# Side-chain replacements in a nanobody against a Streptomyces nucleic acid-binding protein

The target is a nucleic acid-binding protein from Streptomyces: MATYDFPQDLRDAQLALHQTRAAYEEYARTLPWSAEPLPGWEAEKQLHSGFRSAKPDSPGYTEEQHAEVARFRAELLELSITVSTHPFWEQVERGRVVDARMRLKHQHEAPEAA

The starting nanobody, numbered sequentially rather than by an antibody scheme, is: EVQLVESGGGVVQPGGSLRLSCAASGFTFYLYGMSWVRQAPGKGPEWVSSIYGFTGSTMYADSVKGRFTISRDNSKNTLYLQMNSLRPEDTALYYCAKDFFFGRRFDRSSQGTLVTVSS

Co-folded model of the target and the binder:
């Protein structure tokens, strides 16, 4: 049916957004479980709710970790704005804009088996 | 096709300065963060510095803070590393990378530029 000839700069922006989000998710997995310092607790069998998993004390984020999270969030916002405000969308019929945006979001997904 | 070409390396004495350049092509430069990585003889790659595309925010490895300055010129598709107060332990092959690498998989796609700090 209809296909969209996404401009290269728009395709690049969407790919950069995807890759930056993935990098942020990888980075976030290295962070303490809370941004603020919080005491942890031991695993315990609660009398009325069954089970409560352990958490170690969280030191919270360091200043560098807070700054890096803020930098990732700012970069992801700018990338999202670049994609969503691209002039190409003005060329797409209004009733088809949602479909076109979904197709762009999925263009970077490899069809190859893992 | 992504291409990154480094230049500006050479031989300098301890305490000296060098400025490295990385010319980028084949992608929309301003959309990506960029990094410098170095590899000393007989050692694995070591992340040195990164800079964001939109904000221009920077990060540095502790070993280079206060001595190295990363910068970029998006109009010239060029990344820079100003290296001051060079020490013998800064001797390495320096190369740039598209994106951020936090000590994980590193995929070198360029030849790099050699920096040798010795008397």
């Amino acid at each position: 049916m209809a296909t969209y000839d996404f401009p290269q700069d728009l395709r690049d922006a969407q790919l950069a957004l995807h890759q930056t989000r993935a990098a942020y998710e990888e980075y976030a997995r290295t962070l303490p479980w809370s941004a603020e310092p919080l005491p942890g607790w031991e695993a315990e069998k609660q009398l009325h709710s069954g089970f409560r998993s352990a958490k170690p004390d969280s030191p919270g984020y360091t200043e560098e970790q807070h700054a890096e999270v803020a930098r990732f969030r700012a970069e992801l916002l700018e990338l999202s704005i670049t994609v969503s405000t691209h002039p190409f969308w003005e060329q797409v019929e209004r009733g088809r804009v949602v479909d076109a945006r979904m197709r762009l979001k999925h263009q970077h997904e490899a069809p190859e088996a893992a | 096709e992504v291409q990154l070409v480094e230049s500006g390396g050479g031989v300098v004495q301890p305490g000296g300065s060098l400025r490295l350049s990385c010319a980028a092509s084949g992608f929309t430069f301003y959309l990506y963060g960029m990094s410098w990585v170095r590899q000393a003889p007989g050692k694995g790659p070591e992340w040195v510095s990164s800079i964001y595309g939109f904000t221009g925010s920077t990060m540095y490895a502790d070993s280079v803070k206060g001595r190295f300055t990363i910068s970029r010129d998006n109009s010239k598709n060029t990344l820079y590393l100003q290296m001051n107060s060079l020490r013998p332990e800064d001797t390495a092959l320096y190369y740039c990378a598209k994106d951020f690498f936090f000590g994980r998989r590193f995929d070198r796609s360029s030849q790099g530029t050699l920096v040798t700090v010795s008397s």

All structures and outcomes below are computed predictions that have not been checked by experiment.

1. The binder replacement Y52N is predicted to destabilize the complex. In the parent sequence, Y52 hydrogen-bonds to target E68 and lies against target R71 and E75. The mutant cannot be placed reliably, perhaps because asparagine is too short to cover the same surface.

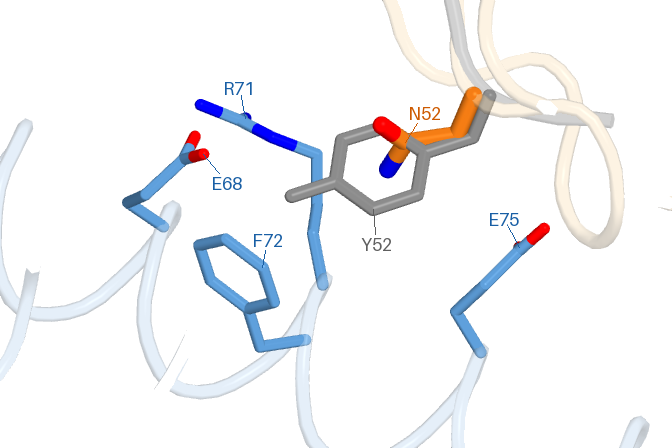
Y52N overlaid on the parent pose, with the old side chain gray, the new one orange, and target E68, R71, F72 and E75 blue. Throughout, dashed lines are the polar contacts of just the one model drawn; the discussion ignores those that don't recur across predictions.

2. Together, L31I and Y32N leave the modelled interaction about as strong as before. Binder residue 31 keeps target A13 and trades D12 for D9, while N32 only grazes target A16, where tyrosine rested. Gains elsewhere, including a backbone hydrogen bond from binder G26 to target Q8, may offset losses such as the bond from binder Y52 to target E68. Neither replacement is kept.

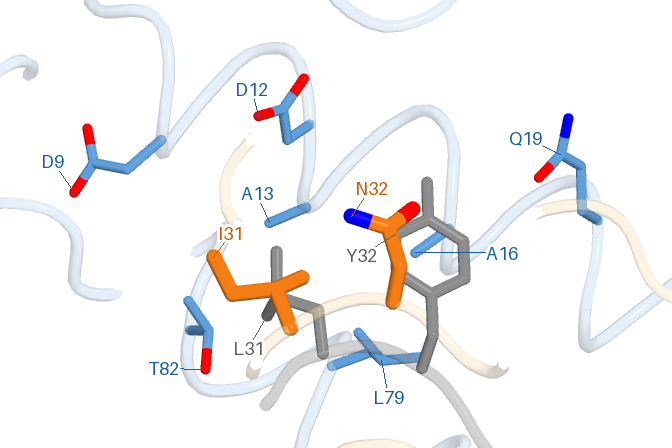
L31I and Y32N with target residues including D9, D12, A13 and A16.

3. With Y32R and R104Y, the modelled interaction gets weaker. The mutant removes the ring that touches target A16 and has no dependable pose. Binder R104 has no steady contact to lose, which casts suspicion on Y32R, although the pair cannot be separated here.

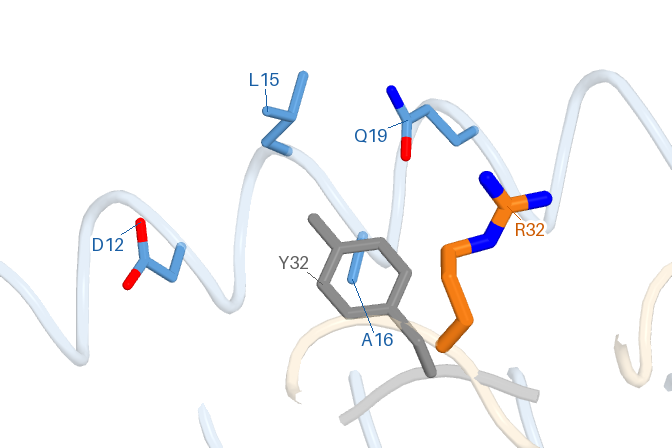
Y32R beside target D12, L15, A16 and Q19.

4. Y52R is predicted to destabilize the complex. Arginine might seem a good partner for the acidic target residues E68 and E75, yet no reliable arrangement emerges. Target R71 borders the same site, so a flat, uncharged ring may suit it better than another positive charge.

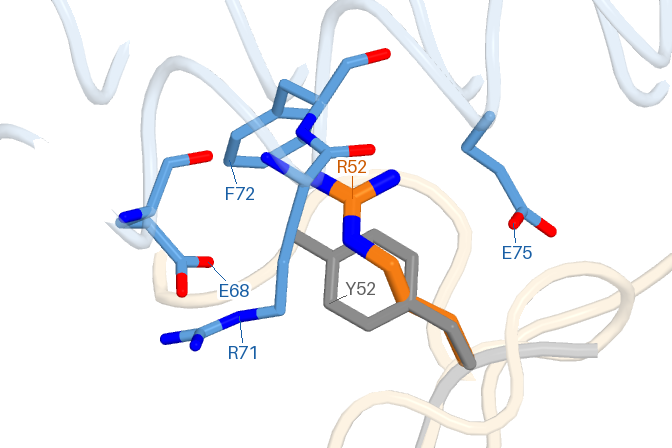
Y52R overlaid on the parent pose, with target E68, R71, F72 and E75.

5. Combining D99L with R104E weakens the modelled interaction. Neither original residue touches the target steadily, and the mutant's placement is uncertain, so the contacts do not explain the result. The starting nanobody remains the parent sequence.

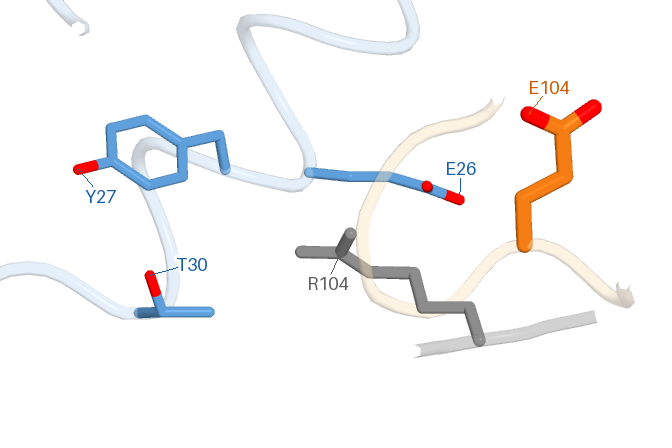
R104E overlaid on the parent pose, near target E26, Y27 and T30.

6. F54L is predicted to stabilize the complex greatly. Leucine keeps the backbone hydrogen bond to target E75 and the packing against E78 and L79, giving up only the packing on E75. Elsewhere, binder L31 reaches target A16, binder Y32 hydrogen-bonds to target Q19, and binder T55 meets target E75. Removing the rigid ring may let the neighbouring loops settle against the helices. F54L enters the parent sequence.

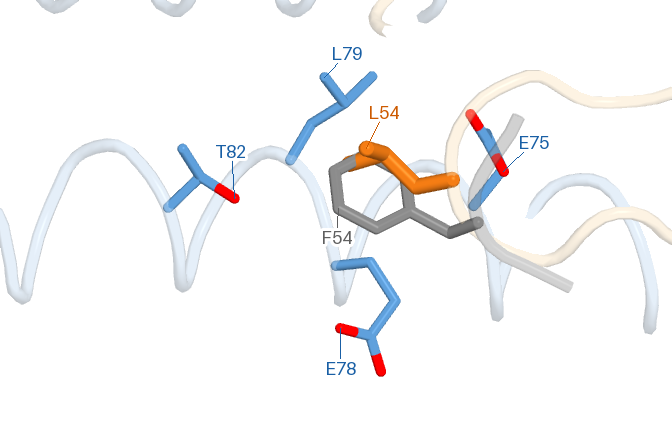
F54L with target E75, E78, L79 and T82.

7. The modelled interaction gets much weaker with T28E. Threonine both hydrogen-bonds to target D12 and rests against it. Glutamate would bring a longer, negatively charged side chain up to that aspartate, and repulsion is a plausible reason that the mutant finds no convincing pose.

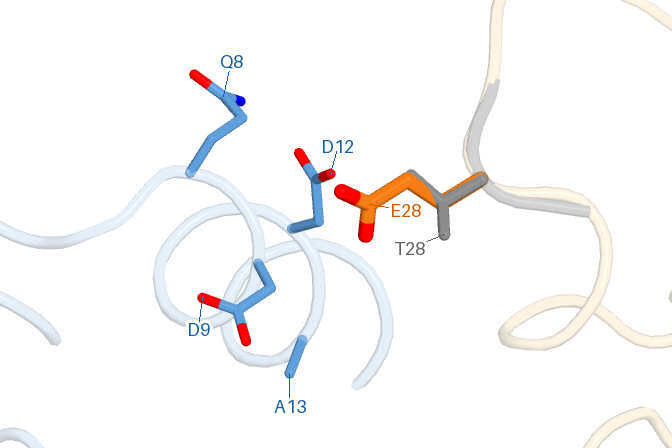
T28E overlaid on the parent pose, with target Q8, D9, D12 and A13.

8. K98N is predicted to destabilize the complex severely. Lysine only brushes target Q19, and asparagine makes no lasting contact. Binder L31 also loses target A16, and binder Y32 loses its hydrogen bond to target Q19. So large an effect from so slight a direct contact suggests that K98 supports the shape of the binding loops.

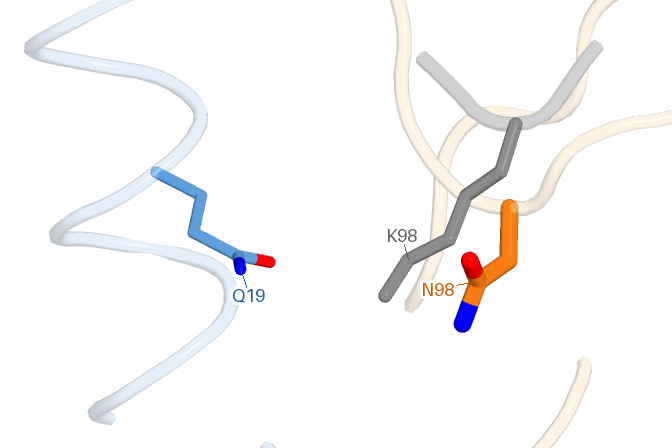
K98N near target Q19.

9. The pair Y52V and L54W makes the modelled interaction far weaker. In the parent sequence, these positions span target E68, R71, F72, E75, E78 and L79, whereas the mutant has no trustworthy placement. Valine may cover too little surface, tryptophan may be too bulky, or both.

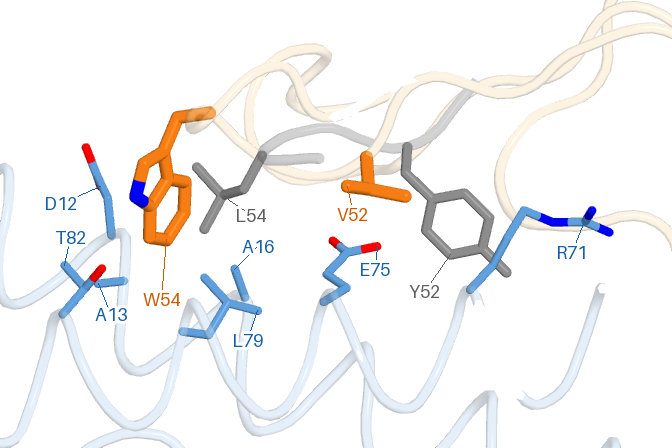
Y52V and L54W with target residues including R71, E75, L79 and T82.

10. S57R is predicted to destabilize the complex sharply. The small serine sits against target R71, where an arginine would probably add both crowding and charge repulsion. The mutant's pose is too uncertain to confirm this, and the parent sequence still carries only F54L.

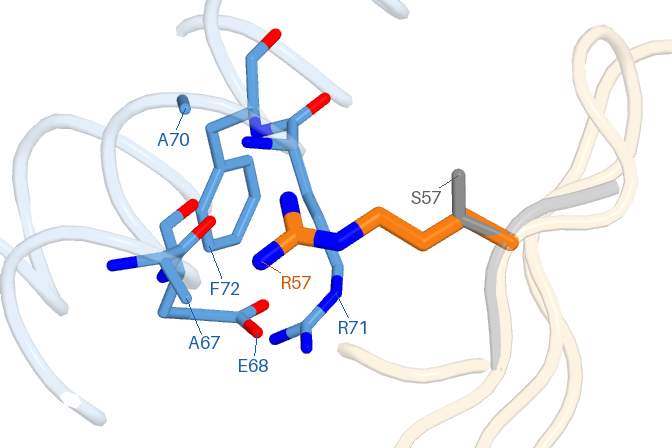
S57R overlaid on the parent pose, with target A67, E68, A70, R71 and F72.

11. With Y32F, the modelled interaction gets stronger. Removing the hydroxyl costs the hydrogen bond to target Q19, but the ring now lies against target D12 and L15 as well as A16. Binder T28 adds a backbone hydrogen bond to target D12 and binder F100 meets target A23, although binder L31 leaves target A16. Better packing appears to outweigh the lost bond, and Y32F is carried forward.

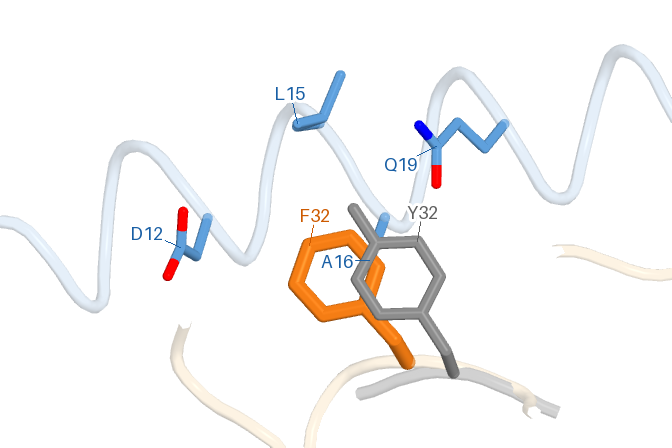
Y32F with target D12, L15, A16 and Q19.

12. Y52F and L54I together are predicted to stabilize the complex. F52 gives up the hydrogen bond to target E68 but stays against R71, F72 and E75, while I54 adds packing on target E75. Binder F32 also gains target Q19, and binder M59 gains target F72. This mutant alone cannot show which replacement matters more, and both join the parent sequence.

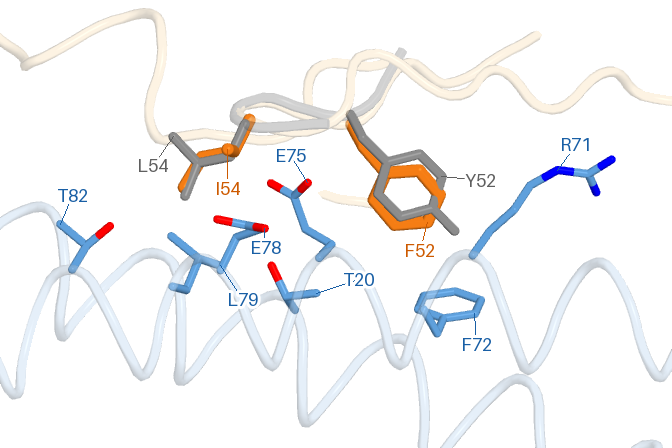
Y52F and L54I with target residues including R71, F72, E75, E78 and L79.

13. The modelled interaction gets weaker when F52S is paired with F100P. Serine barely reaches target E75 and leaves R71 and F72, while proline touches target Q19 in place of T20 and A23. A salt bridge between binder K65 and target E64 is among the other losses. Either missing ring could be responsible, as could proline's constraint on the loop, and neither replacement is kept.

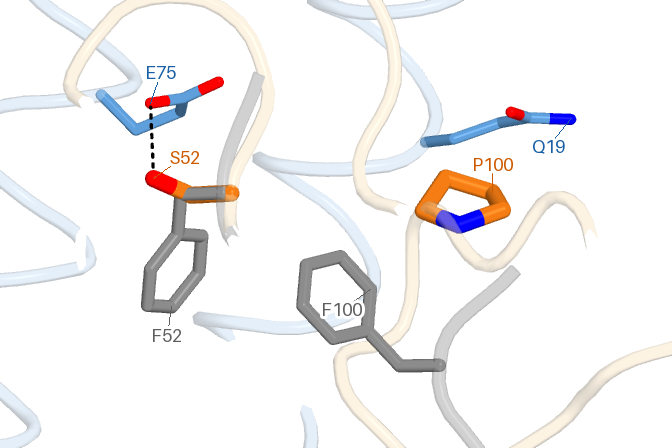
F52S and F100P with target Q19 and E75, the parent binder overlaid on the mutant pose.

14. R104Y has no clear effect on the predicted stability of the complex. Arginine only skims target A22 and E26, and tyrosine finds no steady partner, so this position seems peripheral. That points again to Y32R as the cause in mutant 3, although the background differs. The parent sequence retains R104.

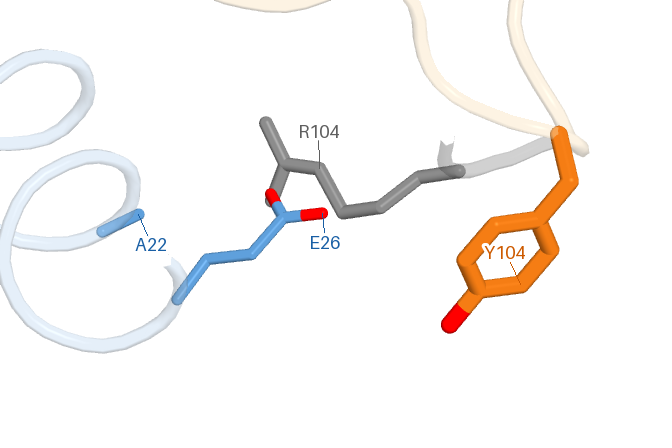
R104Y near target A22 and E26.

15. I54L leaves the modelled interaction essentially unchanged. Leucine loses the packing on target E75 but keeps the backbone hydrogen bond to it, along with the contacts to E78 and L79. Since the two isomers perform alike here, the gain in mutant 12 probably comes mainly from Y52F. I54 stays.

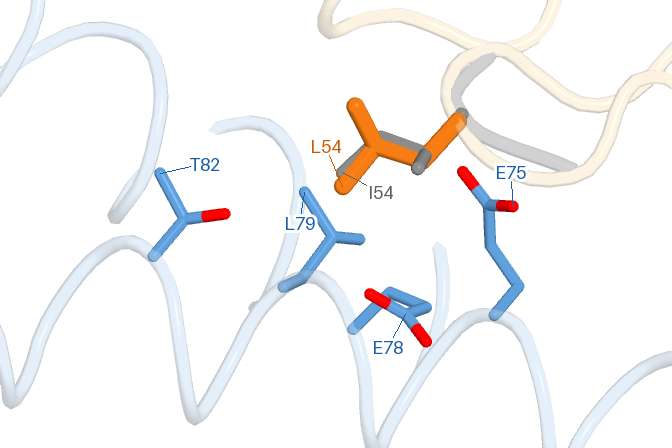
I54L with target E75, E78, L79 and T82.

16. With I54L and D99N, predicted stability is about the same. Leucine behaves as in the previous mutant, and N99 rests on target Q19 as aspartate does, although binder F32 loses its contact there. The charge at binder position 99 therefore seems dispensable. The parent sequence is unchanged.

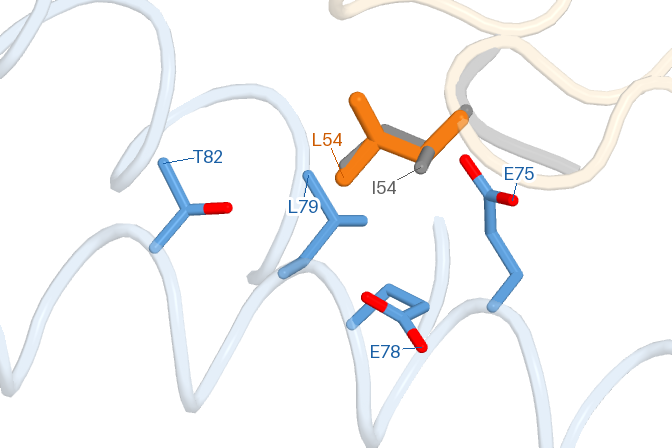
I54L in the double mutant, with target E75, E78, L79 and T82.

17. I54R is predicted neither to stabilize nor to destabilize the complex appreciably. Arginine preserves the backbone hydrogen bond to target E75 and the packing on E75, E78 and L79, and adds a hydrogen bond to target T82. Its flexible hydrocarbon stem probably stands in for isoleucine, with no evident net gain from the extra bond. The replacement is not adopted.

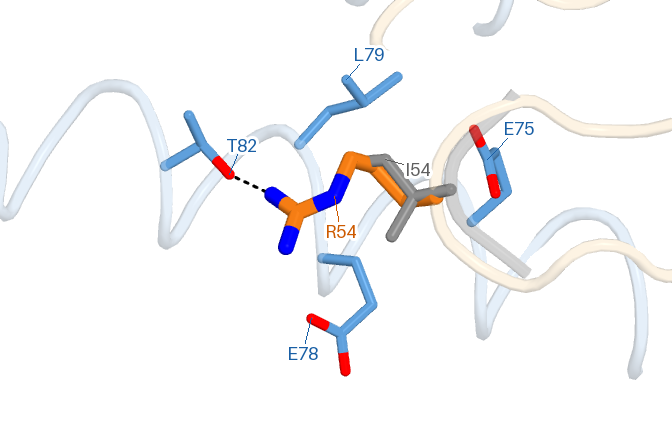
I54R with target E75, E78, L79 and T82.

The best design overall is mutant 12, which carries Y32F, Y52F and F54I relative to the start and is predicted to form a far more stable complex, with a confidently modelled interface: EVQLVESGGGVVQPGGSLRLSCAASGFTFYLFGMSWVRQAPGKGPEWVSSIFGITGSTMYADSVKGRFTISRDNSKNTLYLQMNSLRPEDTALYYCAKDFFFGRRFDRSSQGTLVTVSS

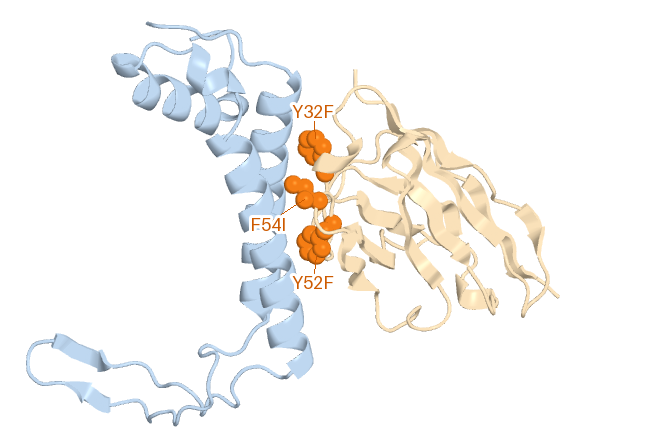
The final complex, with the target pale blue, the binder pale orange, and the side chains that differ from the start as orange spheres.

On this helical target, the predictions favor close packing over two patches. In the first, binder T28, L31 and F32 cover target D12, A13, L15, A16 and Q19, with binder F100 alongside on target T20 and A23. In the second, binder F52, I54, T55, S57 and M59 cover the target face from E68 to L79, and the binder backbone at positions 53 to 55 hydrogen-bonds to target E75. Binder F102 bridges the patches, and binder K65 pairs with target E64.

The favored binder has phenylalanine at 32 and 52, even at the cost of tyrosine's hydrogen bonds, and a non-aromatic side chain with a substantial hydrocarbon portion at 54, where isoleucine, leucine and arginine serve about equally. It keeps the small polar residues T28 and S57, and it keeps K98 despite that residue's minimal contact. The predictions argue against an aromatic ring at 54, against short or charged residues at 52, and against placing like charges opposite target D12 or R71.